# Nanobody substitutions against glycine cleavage system protein H

The target is glycine cleavage system protein H from a Candidatus Bathyarchaeota archaeon.

Target sequence: MPTWETISIQKRLLEEVESLVRKGYYLCVSEFVTEAVQNLLEKIWRERKRLLYTRKHAWIENALGKTRVGLSEYAAKRLKTIIDVRTGDTGQIIKQGEPLALLETTSNRLFVLFSPVSGKINRVNERVLEEPYLINEDAYGVGWIVEISPLNFEIEKEQLLKFEDYNNWVNSLQGRLLQR

Starting nanobody, numbered sequentially along the chain: DVQLVESGGGLVNPGGSLRLSCAASGRTFSTYNMGWFRQAPGKEREFVVAINPDGLIIDAVSLEGRFTISRDNAKNTVYLQINSLRPEDTAVYYCASDVSGFGRSRLVRQDADYWGQGTLVTVSS

Co-folded model of the target and the binder:
């Protein structure tokens, strides 16, 4: 038998769910809530699964046209607070594996972010230049660093990792004890 | 001209540590950017870590600081401490210098003025 726990929700929302149960759309409140949580969790992980990653902790959106590039959440946590970001210039052509950005941390280190693909830098995230800590706070969202127009994406993306493979790579760096 | 001589390589068990040294000749070592590279069998050489004259560290390989670079300007020597060694760390490790000395390091792009001969690090599998 599955293990169950109790939670609190707003009464008004519960009343709406109870109405759906009375109409026969769901067997019970617990079924509705379980499905809602499963759907939300799937959406969150789907968004991470829409990115491609490198073993050097860059991510890029798997999308056509202009795509954003940034530092993985795992790397951002390990680097601690990022206090300065230096990037390539708008209009610059970068080859896959070339340095794209230097991230200065509070530990007096510069970490090199290498470009996941060859492309032209379309723009730099000016907000991150002014507020580098956004990389730590929201690495996959507002913490994007550059937007690039890939030159050879369909070929080069075959060298990139999907989320599951990146996660496995990261776990191998920490030893398998952390997987539990 | 600058000559760079690495030492300290060897065979080590997984989880072990090694300290590599790079002795530099030259009168102005204290103004150079110094770095370490590695080349695994069948792979291209890759940048590992560098240290500029002011002690700023540029790191490309380890987020957790398994690779620690330091320099001793009085001895014209740069060191690489490698901890928690893994089989994928097996490579020939090269010392390199960038004599420009500017804060922006050409070493990240493998644009070094002088290279050592390399020292082999083997991590048993």
């Amino acid at each position: 038998m599955p293990t169950w726990e109790t939670i609190s929700i707003q009464k008004r929302l519960l009343e709406e769910v109870e109405s759906l149960v009375r109409k026969g759309y769901y067997l019970c409140v617990s079924e509705f809530v379980t499905e809602a949580v499963q759907n939300l969790l799937e959406k969150i992980w789907r968004e991470r699964k829409r990115l491609l990653y490198t073993r050097k902790h860059a991510w890029i959106e798997n999308a056509l046209g202009k795509t954003r590039v940034g530092l993985s959440e795992y790397a951002a946590k390990r680097l601690k607070t990022i206090i300065d970001v230096r990037t390539g210039d708008t209009g610059q052509i970068i080859k896959q594996g070339e340095p794209l950005a230097l991230l200065e941390t509070t530990s007096n280190r510069l970490f090199v972010l290498f470009s996941p693909v060859s492309g032209k830098i379309n723009r730099v995230n000016e907000r991150v230049l002014e507020e580098p800590y956004l990389i730590n706070e929201d690495a996959y969202g507002v913490g994007w660093i550059v937007e690039i127009s890939p030159l050879n994406f369909e070929i080069e993306k075959e060298q990139l990792l999907k989320f599951e493979d990146y996660n496995n790579w990261v776990n191998s760096l920490q030893g398998r004890l952390l997987q539990r | 001209d600058v000559q760079l001589v690495e030492s300290g390589g060897g065979l080590v068990n997984p989880g072990g540590s090694l300290r590599l040294s790079c002795a530099a000749s030259g009168r102005t070592f204290s103004t150079y950017n110094m770095g370490w590279f590695r080349q695994a069998p069948g792979k291209e050489r890759e940048f590992v870590v560098a240290i500029n004259p002011d002690g700023l560290i540029i790191d490309a390989v380890s987020l957790e600081g398994r690779f620690t670079i330091s320099r001793d300007n009085a001895k014209n020597t740069v060191y690489l401490q490698i901890n928690s060694l893994r089989p994928e760390d097996t490579a020939v490790y090269y010392c390199a210098s960038d004599v420009s000395g500017f804060g922006r390091s050409r070493l990240v792009r493998q644009d070094a003025d002088y290279w050592g001969q390399g020292t082999l690090v083997t991590v048993s599998s």

All structures and binding outcomes here are predictions, with no measured affinities behind them.

## CDR2 and the target's strands

Q: What does I58Y do in the nanobody's CDR2?

A: Predicted affinity increases. Ile58 touches only target Leu110, whereas tyrosine also reaches Leu102 and Val112, plausibly covering more of this hydrophobic patch. Binder Gly55 and Ile57 gain backbone hydrogen bonds to target Asn108, although binder Val108 loses contact with target Val112 and Phe114. This variant becomes the baseline.

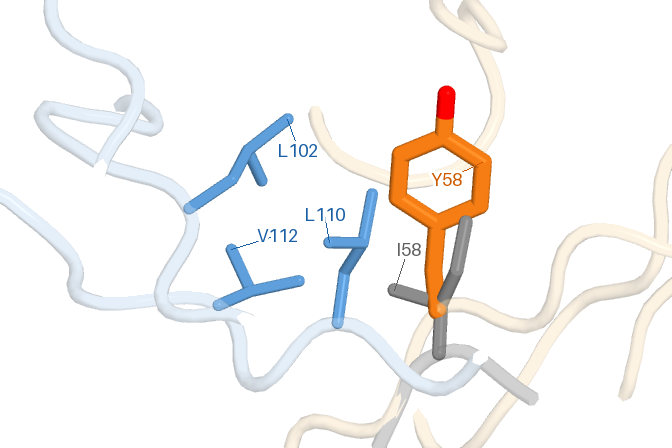
I58Y beside target Leu102, Leu110 and Val112, with the old side chain gray, the new one orange and target residues blue. Only one of the repeated predictions is pictured each time, with dashes for its possible hydrogen bonds; a bond that most other predictions lack is treated as absent in the text.

Q: How do L56R, Y58I and R109Y fare together?

A: The modelled interaction gets much weaker, and no reliable binding pose emerges. In the baseline, Leu56 rests against target Asn108 and Leu110, Tyr58 covers the hydrophobic patch, and CDR3's Arg109 touches target Pro99. Any of these changes could be responsible, and none is kept.

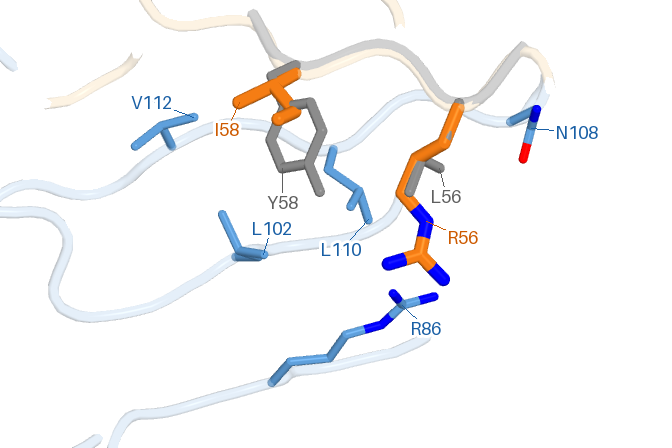
L56R and Y58I laid onto the baseline pose, near target Arg86, Leu102, Asn108, Leu110 and Val112.

Q: What about L56R with R104S and V108L in CDR3?

A: Computed binding goes up, making this the new baseline. Leu108 keeps valine's contact with target Pro99 and adds Val112, as a longer hydrophobic side chain might. Arg56 retains target Leu110 but gives up packing against Asn108 and sits near the like-charged target Arg86. Binder position 104 has no steady contact as either residue. The extra CDR3 packing may help, but no substitution is tested alone.

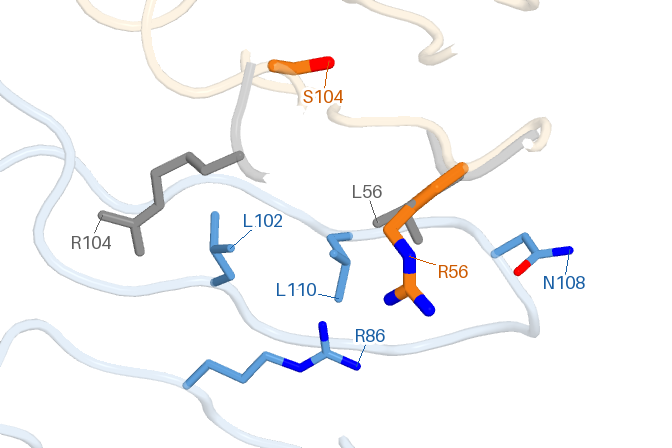
L56R and R104S, with target Arg86, Leu102, Asn108 and Leu110.

## CDR3 and the surface around target Pro99

Q: What happens with G55L, R56V and L108R?

A: Predicted affinity drops sharply, with no dependable pose, so the baseline stays. Arginine puts a charge where Leu108 meets nonpolar target Pro99 and Val112, a likely mismatch. The variant also adds bulk at Gly55, beside target Asn108, and shortens the residue touching target Leu110, so the cause is uncertain.

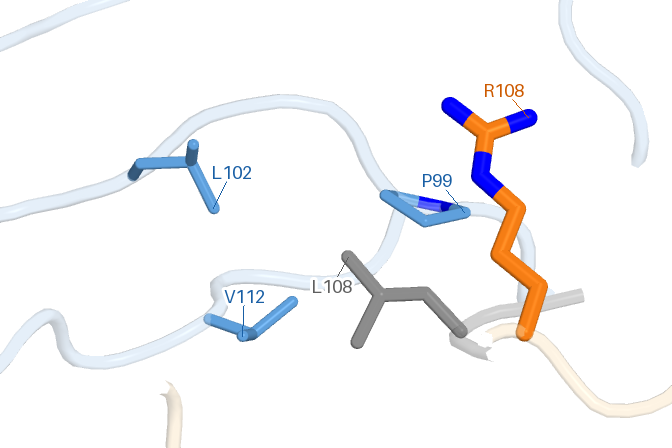
L108R laid onto the baseline pose, near target Pro99, Leu102 and Val112.

Q: How does L108M compare?

A: Predicted affinity is about the same. Methionine holds leucine's contacts with target Pro99 and Val112 and adds Leu102, while binder Tyr58 loses Val112. One hydrophobic contact seems to be traded for another, and the baseline keeps leucine.

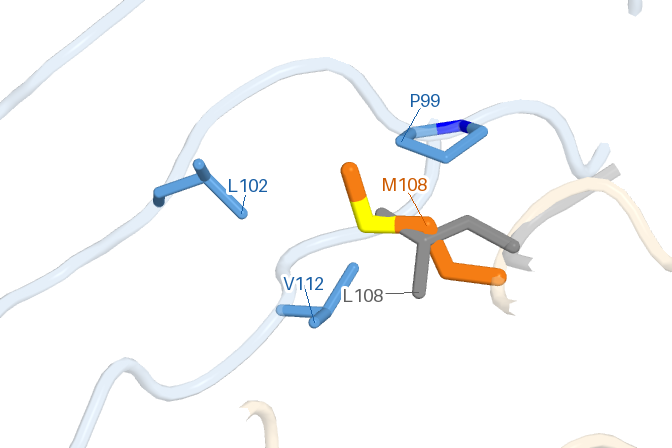
L108M beside target Pro99, Leu102 and Val112.

## The patch of target Leu102, Leu110 and Val112

Q: What follows from combining Y58I, G103R and R109Y?

A: Computed binding goes down steeply, and the variant is set aside. Ile58 reaches only Leu110 of the patch. Tyr109 still touches target Pro99 but cannot make the salt bridge to target Glu98 that arginine has in this baseline. Binder position 103 has no steady contact before or after. In the framework, Glu64 loses its salt bridge to target Arg78, and binder Arg86 approaches the like-charged target Arg176.

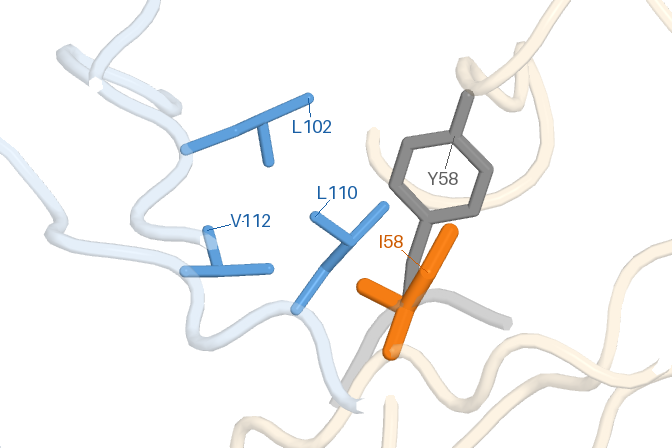
Y58I in the triple variant, with target Leu102, Leu110 and Val112.

Q: And Y58I by itself?

A: Predicted affinity is much lower, so Tyr58 stays. Isoleucine again gives up target Leu102 and Val112. The salt bridge from binder Glu64 to target Arg78 also disappears, as does binder Phe67's backbone hydrogen bond to target Arg109. This substitution suffices for a large loss here, probably because it leaves part of the patch uncovered.

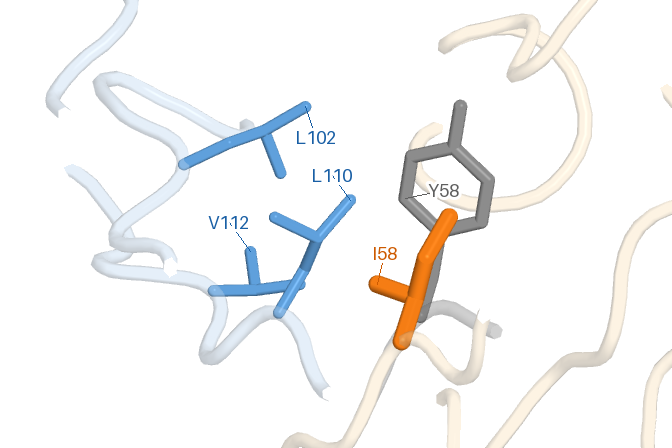
The single substitution Y58I, with target Leu102, Leu110 and Val112.

Q: What does G103Y do alone in CDR3?

A: The modelled interaction gets weaker, and glycine is retained. Neither residue touches the target steadily, so the contacts do not explain the decline.

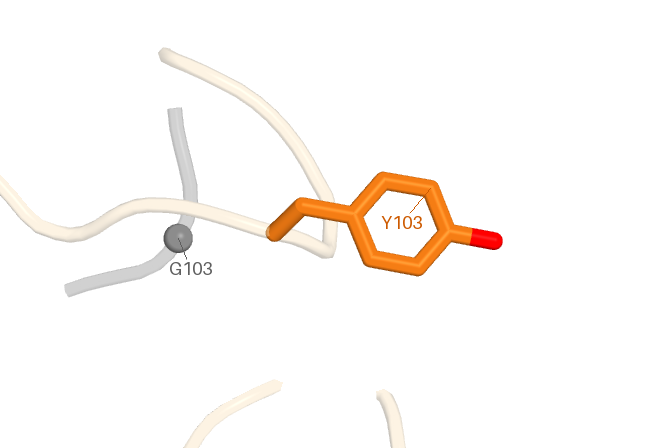
G103Y, with no target residue close enough to be drawn.

## The CDR2 backbone and neighboring loops

Q: How does CDR2 respond to G55R, I57F and Y58T?

A: Predicted affinity decreases greatly, leaving no trustworthy pose and the baseline unchanged. Gly55 only grazes target Asn108, but Ile57 pairs its backbone with target Asn108 and Leu110 and lies against target Arg109. Bulkier residues might disturb that pairing, while a small, polar Thr58 would probably cover less of the patch.

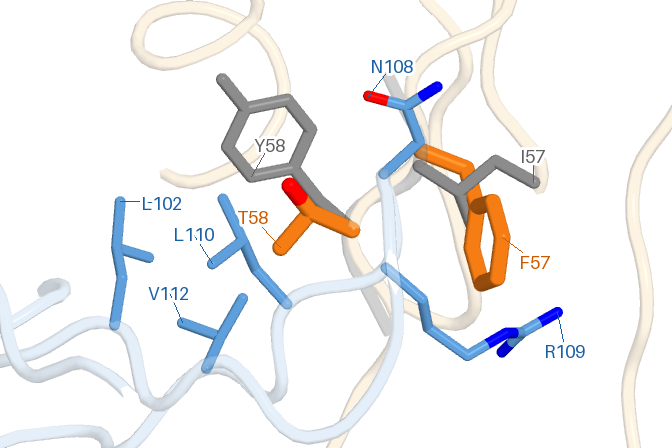
Y58T and I57F laid onto the baseline pose, near target Leu102, Asn108, Arg109, Leu110 and Val112.

Q: What is the effect of R56M, L108V and R109K?

A: Computed binding goes far down, and the model finds no convincing pose. Methionine removes the charge near target Arg86, valine shortens the side chain touching target Pro99 and Val112, and lysine keeps a positive charge for target Glu98 with a different geometry. Their effects cannot be separated, and none carries forward.

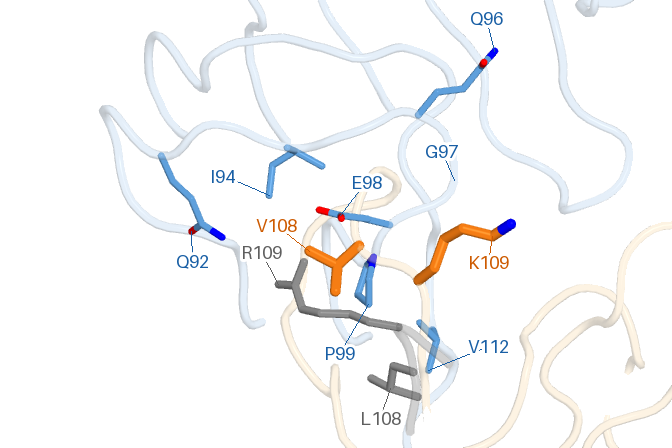
L108V and R109K laid onto the baseline pose, near target residues including Glu98, Pro99 and Val112.

Q: What if L107R, L108V and R109P are made side by side?

A: The modelled interaction gets far weaker, with no settled pose. Leu107 has no steady target contact to lose, but valine offers less reach toward target Val112. Proline removes the charge that pairs with target Glu98 and may also reshape CDR3. The baseline holds.

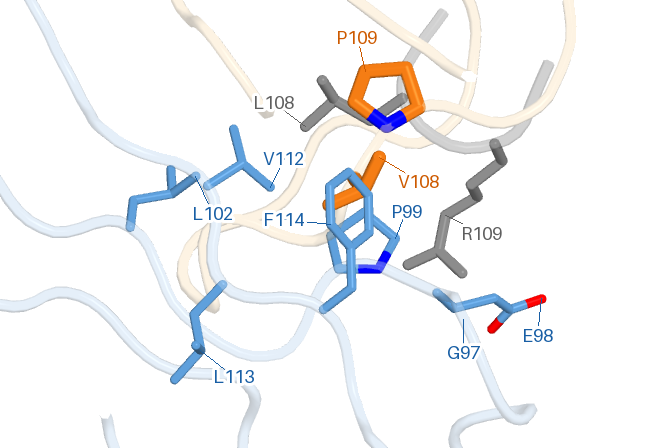
L108V and R109P laid onto the baseline pose, near target residues including Glu98, Pro99, Val112 and Phe114.

Q: How does G55T fare?

A: Predicted affinity is essentially unchanged. Like glycine, threonine only brushes target Asn108, which suggests room for a small side chain. Binder Phe67 loses its hydrogen bond to target Arg109 at no evident cost. The baseline keeps Gly55.

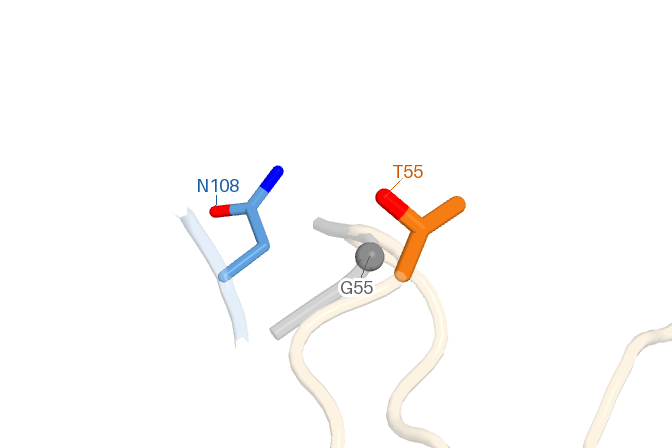
G55T beside target Asn108.

Q: What about I57T, two residues along?

A: Predicted affinity is far lower, and the pose becomes uncertain, so Ile57 remains. Threonine could in principle make the same backbone hydrogen bonds to target Asn108 and Leu110. The side chain therefore seems to matter: isoleucine's nonpolar bulk against target Arg109 may hold the paired backbones in place.

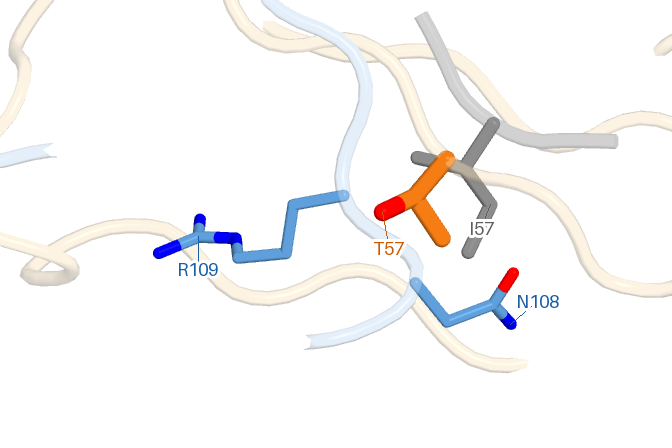
I57T with target Asn108 and Arg109.

## Where CDR2 and CDR3 meet the target

Q: What comes of Y58I, G101P and G103Y together?

A: The modelled interaction gets stronger, and this variant becomes the baseline. Ile58 now touches target Leu102, Leu110 and Val112, just as tyrosine did. Tyr103 lies against target Arg86, Leu102 and Leu110, where glycine had no steady contact. Binder Arg56 leaves target Arg86 and Leu110 to form a salt bridge with target Glu104.

Y58I and G103Y each lower predicted affinity alone, so context matters. Pro101 has no steady target contact, but it may stiffen CDR3 in a useful shape, or the smaller Ile58 may make room for Tyr103. These variants cannot distinguish the two ideas.

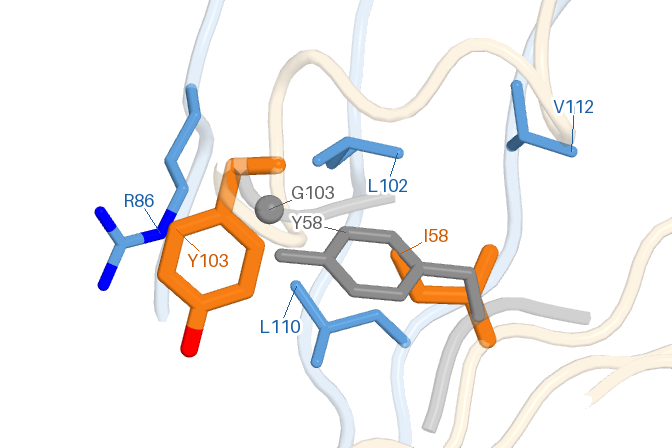
Y58I and G103Y with target Arg86, Leu102, Leu110 and Val112.

Q: How do I58Y, Y103E and R109Q fare on this background?

A: Predicted affinity decreases sharply, with no reliable pose, and the baseline stands. Glutamate might pair with target Arg86, but it replaces the ring covering target Leu102 and Leu110 with a charge, a plausible penalty. Position 58 also grows and the residue touching target Pro99 changes, so Y103E cannot take all the blame.

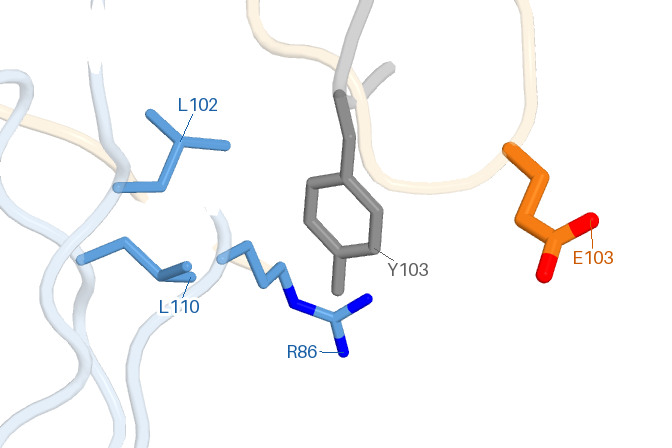
Y103E laid onto the baseline pose, near target Arg86, Leu102 and Leu110.

## Binder Asp59 and the strand pairing

Q: What do R56E, D59I and R109I do?

A: Computed binding goes down heavily, and no credible pose remains. Glu56 would face the like-charged target Glu104. Ile59 cannot make aspartate's salt bridge to target Arg109, and might disturb its backbone bonds to target Leu110 and Val112. The binder's own Arg109, against target Pro99, is replaced too. Losing both salt bridges is a likely contributor, and the variant is dropped.

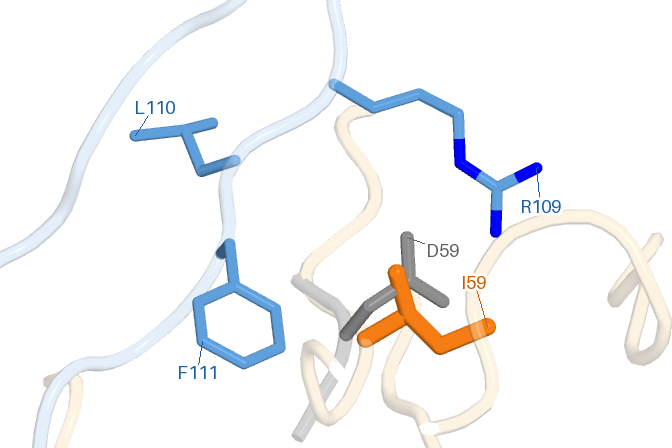
D59I laid onto the baseline pose, near target Arg109, Leu110 and Phe111.

Q: What happens with I58V, D59E and Y103P?

A: Predicted affinity is lower, so none is adopted. Glu59 preserves the salt bridge and backbone bonds and adds contact with target Phe111. However, Val58 touches only target Leu110, and Pro103 only target Leu102. Framework contacts shift as well, with binder Leu63 losing target Phe111. Thinner coverage of the hydrophobic patch is a reasonable explanation.

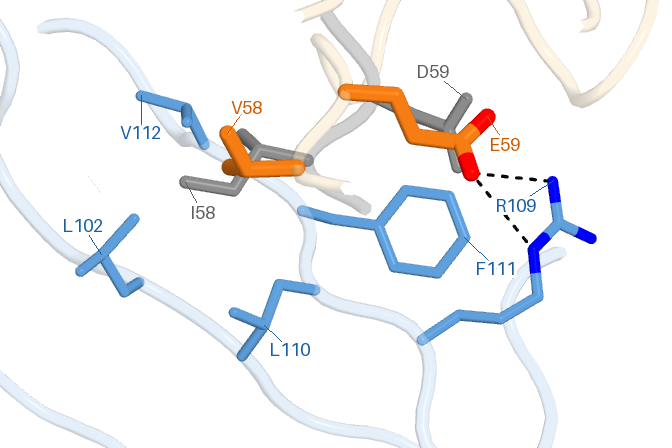
D59E and I58V with target Leu102, Arg109, Leu110, Phe111 and Val112.

Q: How does the design respond to I57V, D59I and L108M?

A: The modelled interaction gets much weaker, without a dependable pose, and the baseline is kept. Valine trims the side chain lying against target Arg109, and Ile59 removes the salt bridge to that same residue. Leu108 now only skims target Pro99, Leu102 and Phe114, and L108M was neutral earlier, so the CDR2 changes are the likelier cause.

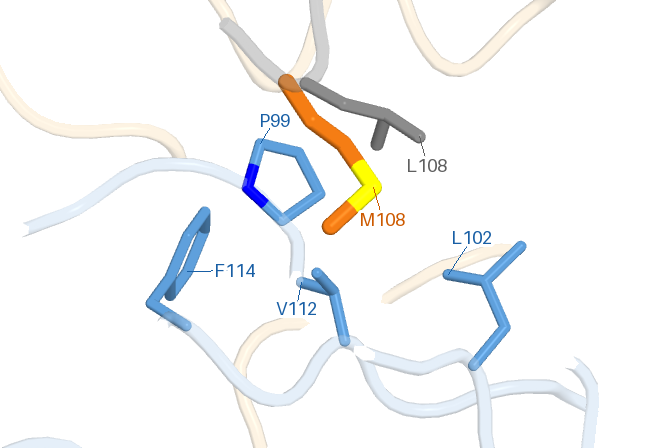
L108M laid onto the baseline pose, near target Pro99, Leu102, Val112 and Phe114.

## What the target wants from a binder

The best design carries L56R, G101P, G103Y, R104S and V108L, with position 58 back at isoleucine. Its predicted affinity is far higher than the starting nanobody's, and its interface is modelled with confidence.

Its sequence is: DVQLVESGGGLVNPGGSLRLSCAASGRTFSTYNMGWFRQAPGKEREFVVAINPDGRIIDAVSLEGRFTISRDNAKNTVYLQINSLRPEDTAVYYCASDVSPFYSSRLLRQDADYWGQGTLVTVSS

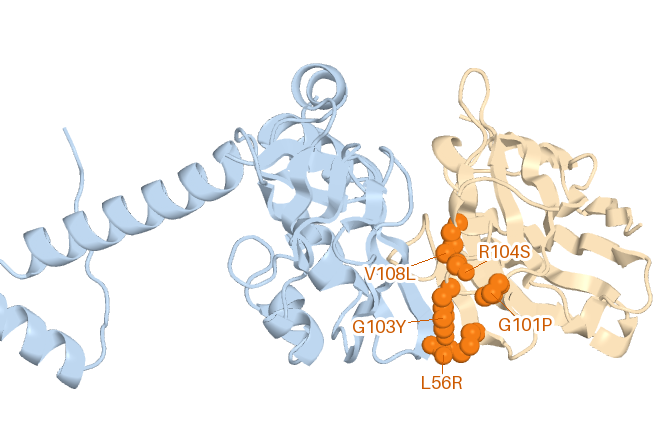
The whole final complex, with the target pale blue, the binder pale orange and side chains that differ from the start as orange spheres.

The predictions favor a CDR2 backbone paired with the target strand at Leu110 and Val112. Around target Arg109, they favor isoleucine at binder position 57 and an acidic residue at 59. Binder Arg56 supplies another salt bridge, to target Glu104.

They also favor broad nonpolar coverage of target Leu102, Leu110 and Val112, either from Tyr58 or, better, from Ile58 and Tyr103 in the company of Pro101. Leucine and methionine both suit binder position 108. Arginine is the safest choice at binder position 109, beside target Pro99, although every replacement came with other substitutions.

The framework contributes contacts that were never tested by substitution. Binder Leu63 nestles among target His57, Tyr74, Ala75, Arg78, Leu79 and Phe111, binder Ala60 touches target Phe114, and binder Glu46 pairs with target Lys56.

The predictions argue against threonine at binder position 57 and against shrinking position 58 without other cover for the patch. Less directly, they argue against removing the acid at 59 or putting charges on the nonpolar contacts at 103 and 108.